Engineer: What is the target, and where does the binder sit?

Analyst: It is a peptidase M15C domain-containing protein from Mycobacteriaceae. A 64-residue minibinder lays its strands across a site formed by helices, nearby loops and the target's N-terminus. All structures and binding effects here come from computation rather than laboratory measurement.

Engineer: The target sequence is: MFIDLDDYAHTAGDRGWGTTDESRGVSEPDLATVVASRSGTRIAVRTALATLICALIDWTEREGGGNYLLRPGDCGRCDRHPIAVSDTTFNHSWAVDVDINRHDNPFTMGNRHDLPTHVARVWNQYGFAWGGDYQGPKRDWMHFEFMGTPADAVELADAAMRELAPGRKTA

The starting binder is: MKKSTKIIKIGGITIKLILRFDPELNEIEFRIKIKGKKLKIYFDILILLNKNGKLFISFRRKSR

Modelled complex:
């Protein structure tokens, strides 16, 4: 599966995630809670992404994997409503994103963050663009955004469950 | 950050080559993505040298 992680010209709605009211966000029936196995961190995410994100988070925390612990109360979908200055729509209104360890991975012009690049690259391999790769003046070091369709999410969740399972070797 | 991307399309196969150097993170990255929809081919190869001189190699292929 080849997902263009730099295609911000197409919104999540254009990728099949439906229409959203930017002032209200995604309702609770479309959200699920993922619980990280090591840290116990609870993360509210889009239901259709929950399996994929759960597999990625468990690998991220695993000592033989990412070895990077999520911090309770500091992770989850972006809960900020987008500010529509013109006709711009932000993908976090569709809840196809997740922020990881917000306080240690700021949205900033600087480079302070603790999320390892090799962890972000595994998320990339499963369809998530990383805010640390933004080429603008600010990078959003906490932020991952799913750049695929709902059908892609199903296929990648199945792949992630097999490929990132405990006892499987990553790179 | 300096990023160079080349896309090569040959016979229904798309090859995307990414070379990234990030002097702020002191990292070097080479990434190869190969997709052939008609042939149902997909590879995603990452080679990353991080700030501590550690080498990370990650390989993902189509799960079928």
């Amino acid at each position: 599966m080849f997902i263009d992680l730099d295609d911000y010209a197409h919104t999540a709605g254009d990728r099949g995630w439906g229409t959203t009211d930017e002032s209200r966000g995604v309702s609770e029936p479309d959200l699920a809670t993922v619980v990280a196995s090591r840290s116990g961190t609870r993360i509210a995410v889009r239901t259709a992404l929950a399996t994929l994100i759960c597999a990625l988070i468990d690998w991220t925390e695993r000592e033989g994997g990412g070895n990077y612990l999520l911090r309770p109360g500091d992770c989850g979908r972006c809960d900020r409503h987008p500010i529509a200055v013109s006709d711009t729509t932000f993908n976090h209104s569709w809840a196809v994103d997740v922020d990881i360890n917000r306080h240690d991975n700021p949205f900033t012009m600087g480079n302070r963050h603790d999320l390892p690049t090799h962890v972000a690259r595994v998320w990339n391999q499963y369809g998530f663009a990383w805010g640390g790769d933004y080429q603008g003046p600010k990078r959003d070091w906490m932020h991952f955004e799913f750049m695929g369709t709902p059908a892609d999410a199903v296929e990648l969740a199945d792949a992630a469950m097999r490929e990132l399972a405990p006892g499987r070797k990553t790179a | 950050m300096k990023k160079s991307t080349k896309i090569i399309k040959i016979g229904g196969i798309t090859i995307k080559l990414i070379l990234r150097f990030d002097p702020e993170l002191n990292e070097i990255e080479f990434r190869i993505k190969i997709k052939g929809k008609k042939l149902k081919i997909y590879f995603d190869i990452l080679i990353l040298l991080n700030k501590n001189g550690k080498l990370f190699i990650s390989f993902r292929r189509k799960s079928r």

Each step modifies the parent, the best binder so far. Could asparagine in place of Leu25 cost it some grip?

Analyst: No, the predicted grip stays about the same, and the parent is kept. This loop leucine rests against target His113, while asparagine only grazes that residue and Asn111. The binder also shifts, and its Asp44 loses a backbone hydrogen bond to target Gln125.

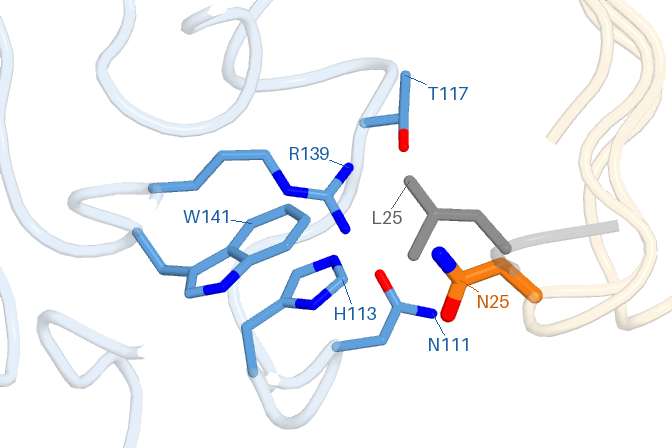
Asparagine (orange) in place of Leu25 (gray), with target residues including Asn111, His113 and Trp141 in blue. These views use one predicted model apiece and draw its polar contacts as dashes; the text goes by what most predictions agree on, which may be fewer bonds.

Engineer: Rate leucine in place of Ile45: helps, hurts, or neutral?

Analyst: It helps greatly in the prediction, and this becomes the parent. Neither side chain, on strand 4, makes lasting contact with the target, so contacts don't explain the gain. An effect on the binder's own packing is one possibility.

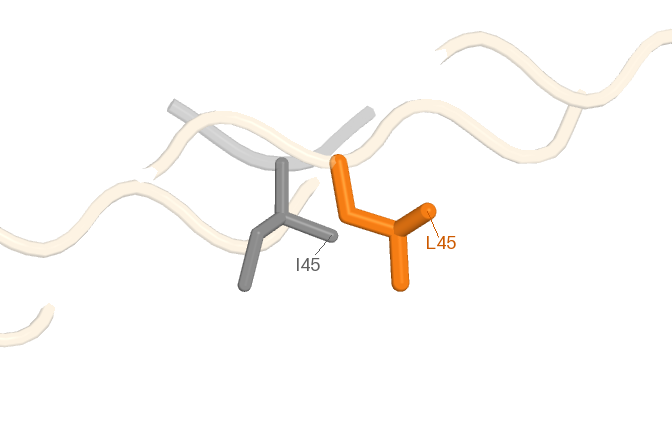
Leucine in place of Ile45, with no target residue near enough to draw.

Engineer: How does glutamine in place of Arg60 look for binding?

Analyst: Very poor; predicted binding deteriorates sharply. On strand 5, the arginine forms a salt bridge with target Glu163, lies against Gln125 and Tyr126, and hydrogen bonds to the target backbone at Met1 and Gln125. Shorter, uncharged glutamine keeps only the Gln125 contacts. The pose moves, and binder Asp44 stops packing against that residue. The parent keeps its arginine.

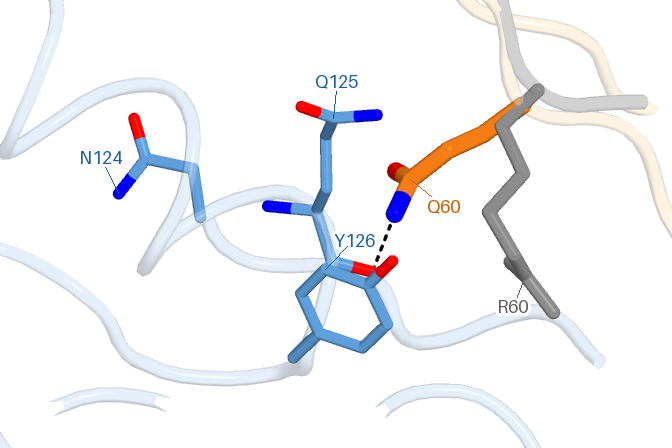
Glutamine in place of Arg60 near target Asn124, Gln125 and Tyr126, with the parent overlaid on the new pose.

Engineer: Label glutamate in place of Arg60 as gain, loss, or neutral.

Analyst: A large predicted loss. The variant has no reliable placement on the target, so its contacts are unknown. Putting a negative charge where arginine pairs with target Glu163 plausibly turns attraction into repulsion, though glutamine suggests that losing the arginine is costly in itself.

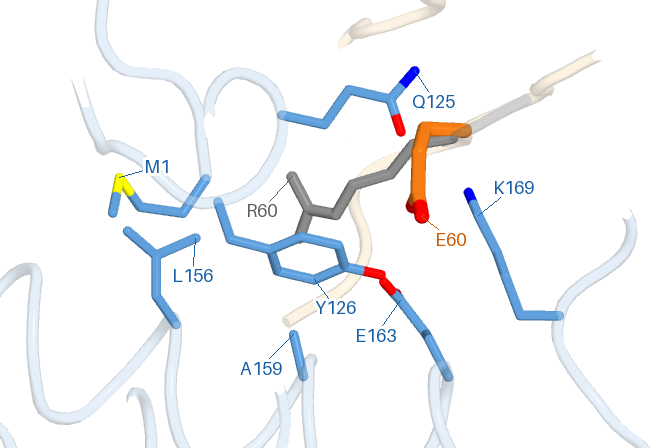
Glutamate in place of Arg60, overlaid on the parent's pose near target Gln125, Tyr126 and Glu163.

Engineer: Could glutamine in place of Leu48 weaken the binder's hold?

Analyst: Yes, the modelled hold loosens greatly. This strand 4 leucine sits against target Thr117 and His118, and with glutamine the binding arrangement becomes uncertain. A polar amide probably makes a poor substitute for leucine's nonpolar surface.

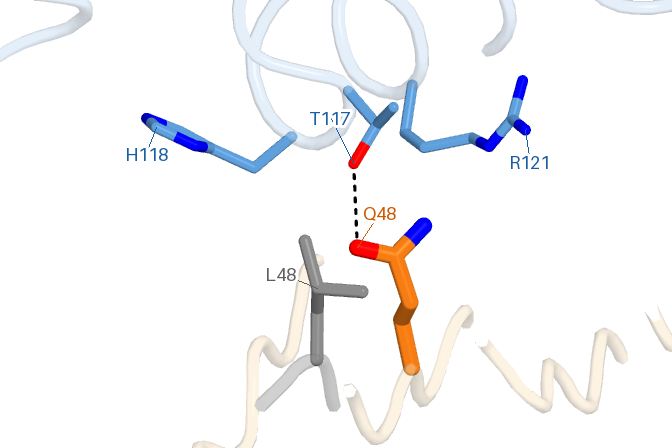
Glutamine in place of Leu48, with target Thr117, His118 and Arg121.

Engineer: Does isoleucine in place of Arg60 help, hurt, or do neither?

Analyst: It hurts predicted binding badly, leaving no trustworthy pose. Isoleucine offers nonpolar bulk but cannot form arginine's salt bridge to target Glu163, which suggests that packing alone is insufficient here.

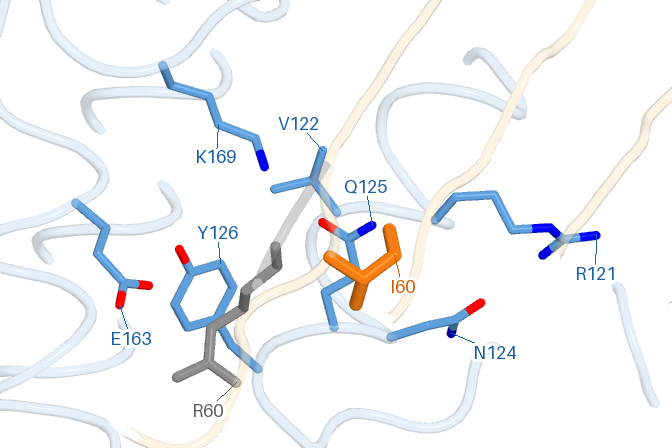
Isoleucine in place of Arg60, overlaid on the parent's pose near target Gln125, Tyr126 and Glu163.

Engineer: How do tyrosine in place of Phe56, methionine in place of Ser58 and phenylalanine in place of Arg60 look together?

Analyst: Poor; computed binding falls steeply. All three lie on strand 5. Tyrosine preserves the packing against target His118. Methionine also reaches His118, but gives up serine's hydrogen bonds to target Gln125 and Lys169. Of arginine's contacts, phenylalanine retains only the packing against Gln125. The binder shifts, and its Lys16 loses a salt bridge to target Asp6. The lost polar contacts may be responsible, but no single replacement can be blamed.

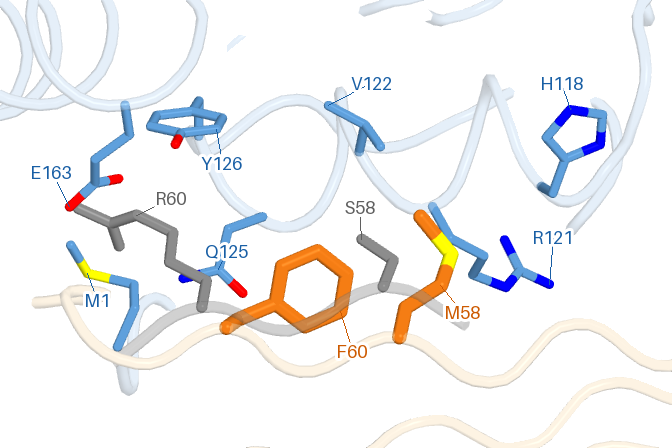
Phenylalanine in place of Arg60 and methionine in place of Ser58, with target residues including His118, Gln125 and Glu163.

Engineer: Is lysine in place of Ser63 a gain, a loss, or neutral?

Analyst: A predicted loss, so the parent stands. This loop serine only brushes target Met1, Ala159, Arg162 and Glu163. Lysine brings a positive charge close to target Arg168, and repulsion is a likely cause.

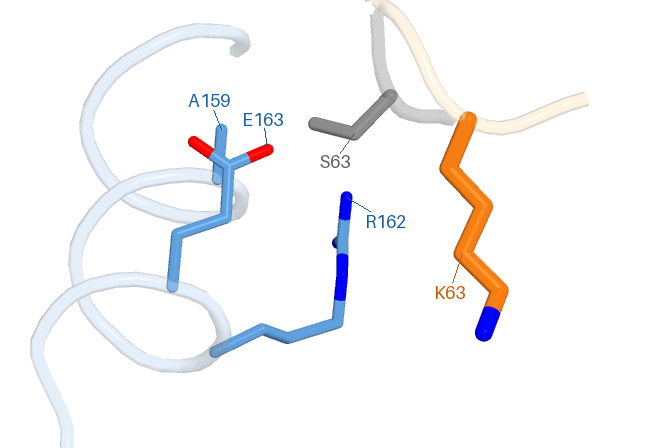
Lysine in place of Ser63, with target Ala159, Arg162 and Glu163.

Engineer: Could leucine in place of Lys35, valine in place of Leu46 and leucine in place of Phe59 together cost some grip?

Analyst: No, the predicted grip tightens, and all three enter the parent. On strand 3, Leu35 still lies against target Phe2, though lysine's salt bridge to target Asp4 disappears. Val46 keeps the packing against target Arg121, and Leu59 keeps the backbone hydrogen bond to target Lys169. Meanwhile, binder Tyr42 trades target Phe2 for Met1 and gains a hydrogen bond to the backbone of target Gln125. That rearrangement may contribute, but the credit belongs to the set.

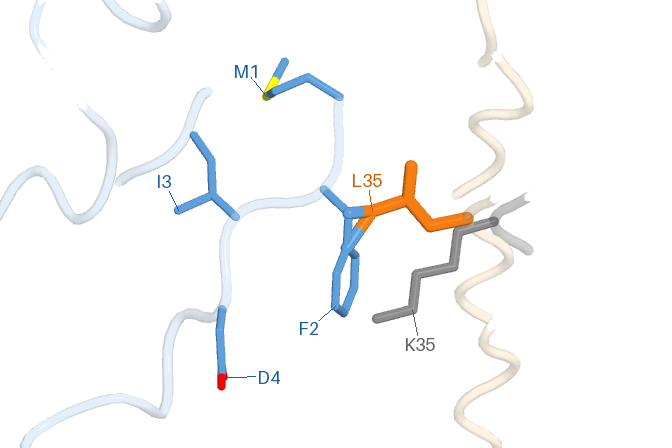
Leucine in place of Lys35, with target Met1, Phe2, Ile3 and Asp4.

Engineer: How would you rate methionine in place of Leu48?

Analyst: It hurts predicted binding, and leucine stays. Both side chains rest against target Thr117 and His118, so the contacts alone don't explain the difference. Methionine and glutamine are both longer and more flexible than leucine, so this patch may prefer a compact, branched shape.

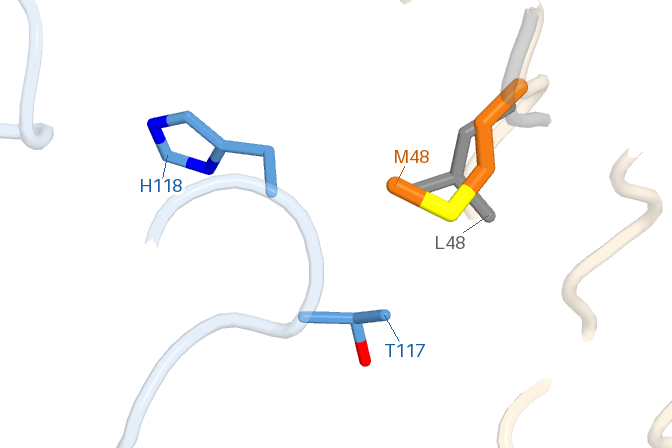
Methionine in place of Leu48, with target Thr117 and His118.

Engineer: What is the outlook for leucine in place of Lys3, glutamine in place of Val46 and isoleucine in place of Arg60?

Analyst: Poor; expected binding is far weaker, with no dependable pose. In the parent, Lys3 on strand 1 hardly reaches target Gln135, Val46 rests against target Arg121, and Arg60 pairs with target Glu163. The isoleucine is damaging by itself in an earlier parent and could account for this, but the other two effects cannot be separated out.

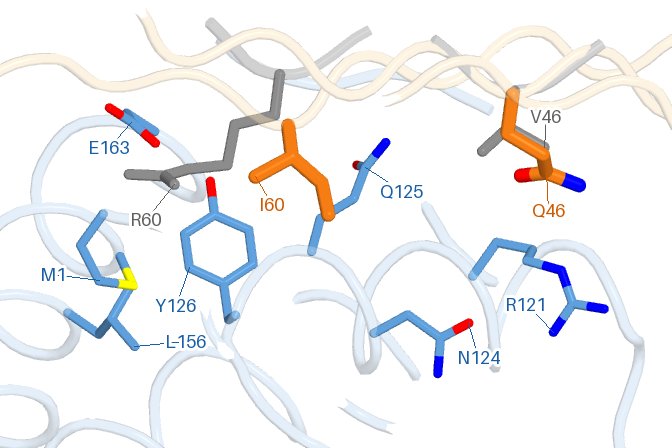
Isoleucine in place of Arg60 and glutamine in place of Val46, overlaid on the parent's pose near target Arg121, Gln125 and Glu163.

Engineer: On the current parent, label asparagine in place of Leu25: gain, loss, or neutral?

Analyst: A predicted gain, and it is carried forward. Here leucine lies against target Asn111, His113 and Trp141, and asparagine exchanges that packing for a hydrogen bond to the Asn111 backbone. Binder Lys33 gains a salt bridge with target Asp6, while binder Tyr42 and Leu59 lose their hydrogen bonds to the target. The same replacement is about neutral in the starting design, where the Asn111 bond doesn't form, so its value appears to depend on the rest of the binder.

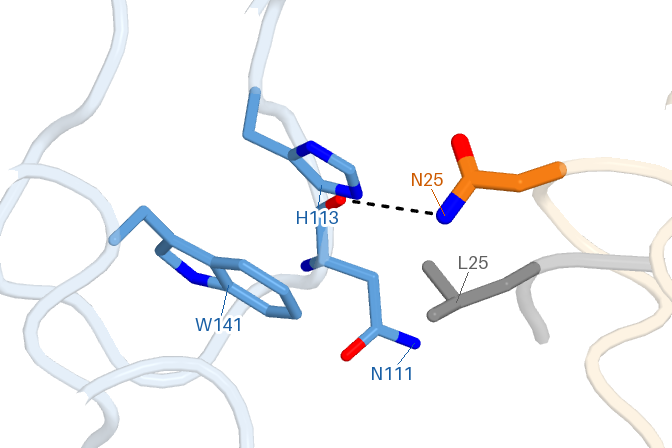
Asparagine in place of Leu25, with target Asn111, His113 and Trp141.

Engineer: Could glutamate in place of Lys16, isoleucine in place of Glu27 and glycine in place of Arg60 loosen the grip?

Analyst: Yes, the modelled grip loosens severely, and the binder's position becomes uncertain. In the parent, Lys16 on strand 2 pairs with target Asp6, Glu27 on strand 3 hydrogen bonds to target Thr117, and Arg60 pairs with target Glu163. Reversing a charge, removing a polar group and deleting a side chain could each contribute.

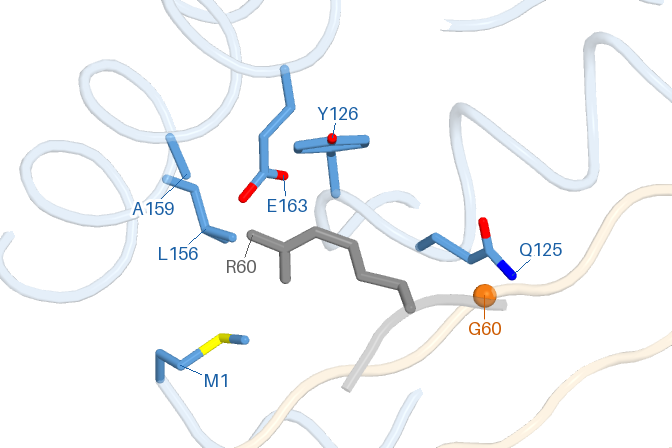
Glycine in place of Arg60, overlaid on the parent's pose near target Gln125, Tyr126 and Glu163.

Engineer: Rate glutamine in place of Leu59: helps, hurts, or neutral?

Analyst: About neutral in the prediction, so the parent is unchanged. Either residue only skims target Gln125 and Lys169, which suggests that this side chain contributes little to the interface.

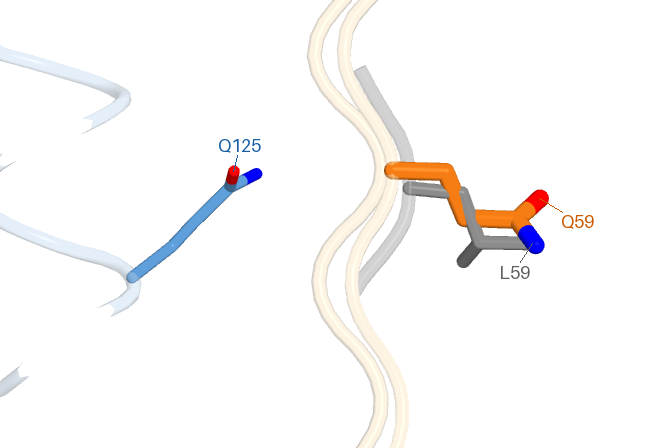
Glutamine in place of Leu59, with target Gln125.

Engineer: How does asparagine in place of Tyr42 look?

Analyst: Poor; computed binding deteriorates. This strand 4 tyrosine lightly touches target Met1, Asn124 and Gln125, while the smaller asparagine grazes only Met1. Such faint contacts don't fully explain the loss.

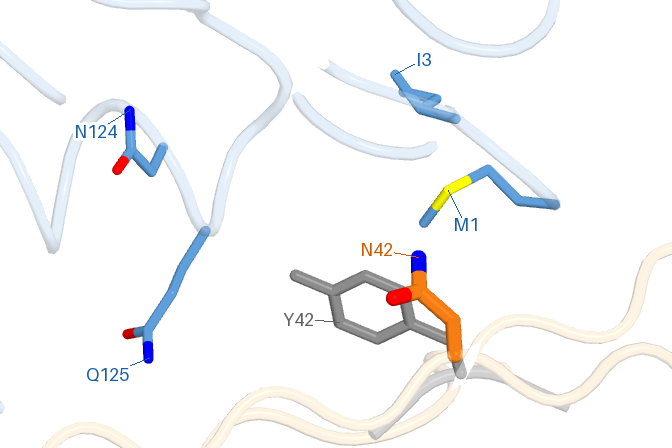
Asparagine in place of Tyr42, with target Met1, Ile3, Asn124 and Gln125.

Engineer: Gain, loss, or neutral for lysine in place of Arg31, tyrosine in place of Asp44 and phenylalanine in place of Leu59?

Analyst: A large predicted loss. On strand 3, lysine loses arginine's hydrogen bond and packing with target Asn124, yet remains near the positive charge of target Arg121. Tyrosine picks up both kinds of contact with Asn124, but drops aspartate's packing and backbone hydrogen bond with target Gln125, which phenylalanine scarcely reaches. Binder Ser58 also loses its backbone hydrogen bond to Gln125 and its bond to target Lys169. The thinner network around Gln125 may be the cause, though no replacement is isolated.

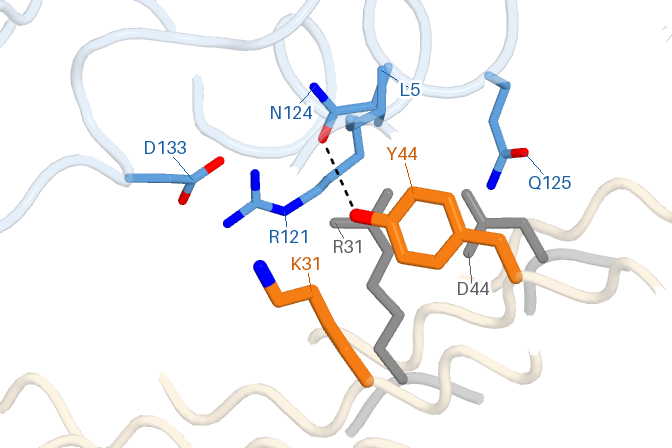
Lysine in place of Arg31 and tyrosine in place of Asp44, with target residues including Arg121, Asn124 and Gln125.

Engineer: Which design comes out best overall?

Analyst: The one with asparagine in place of Leu25, valine in place of Leu46, and leucine in place of each of Lys35, Ile45 and Phe59. Its predicted binding is far better than the starting design's, and its interface is modelled with confidence.

Its sequence is: MKKSTKIIKIGGITIKLILRFDPENNEIEFRIKILGKKLKIYFDLVILLNKNGKLFISLRRKSR

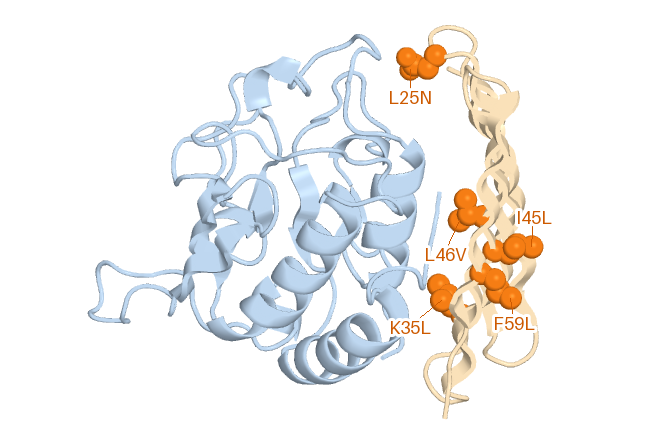
The final complex, with the target pale blue, the binder pale orange and side chains that differ from the start as orange spheres.

Engineer: What does this target want from a binder?

Analyst: The predictions most clearly favor arginine at binder position 60, long enough to lie along target Gln125 and Tyr126 and charged to pair with Glu163, and leucine at 48 against target Thr117 and His118. They also favor leucine at 45 and tyrosine at 42, despite little direct contact, and asparagine at 25 when it can reach the target's Asn111 backbone.

With less evidence for each position, they favor keeping the hydrogen bonds from binder Asp44 and Ser58 to target Gln125, and from binder Arg31 to target Asn124. The best design also sets its lysines at 16 and 33 beside target Asp6, and its nonpolar residues at 35, 46 and 56 against target Phe2, Arg121 and His118, respectively.

They disfavor neutral or acidic residues at 60, glutamine or methionine at 48, and a positive charge at 63 near target Arg168.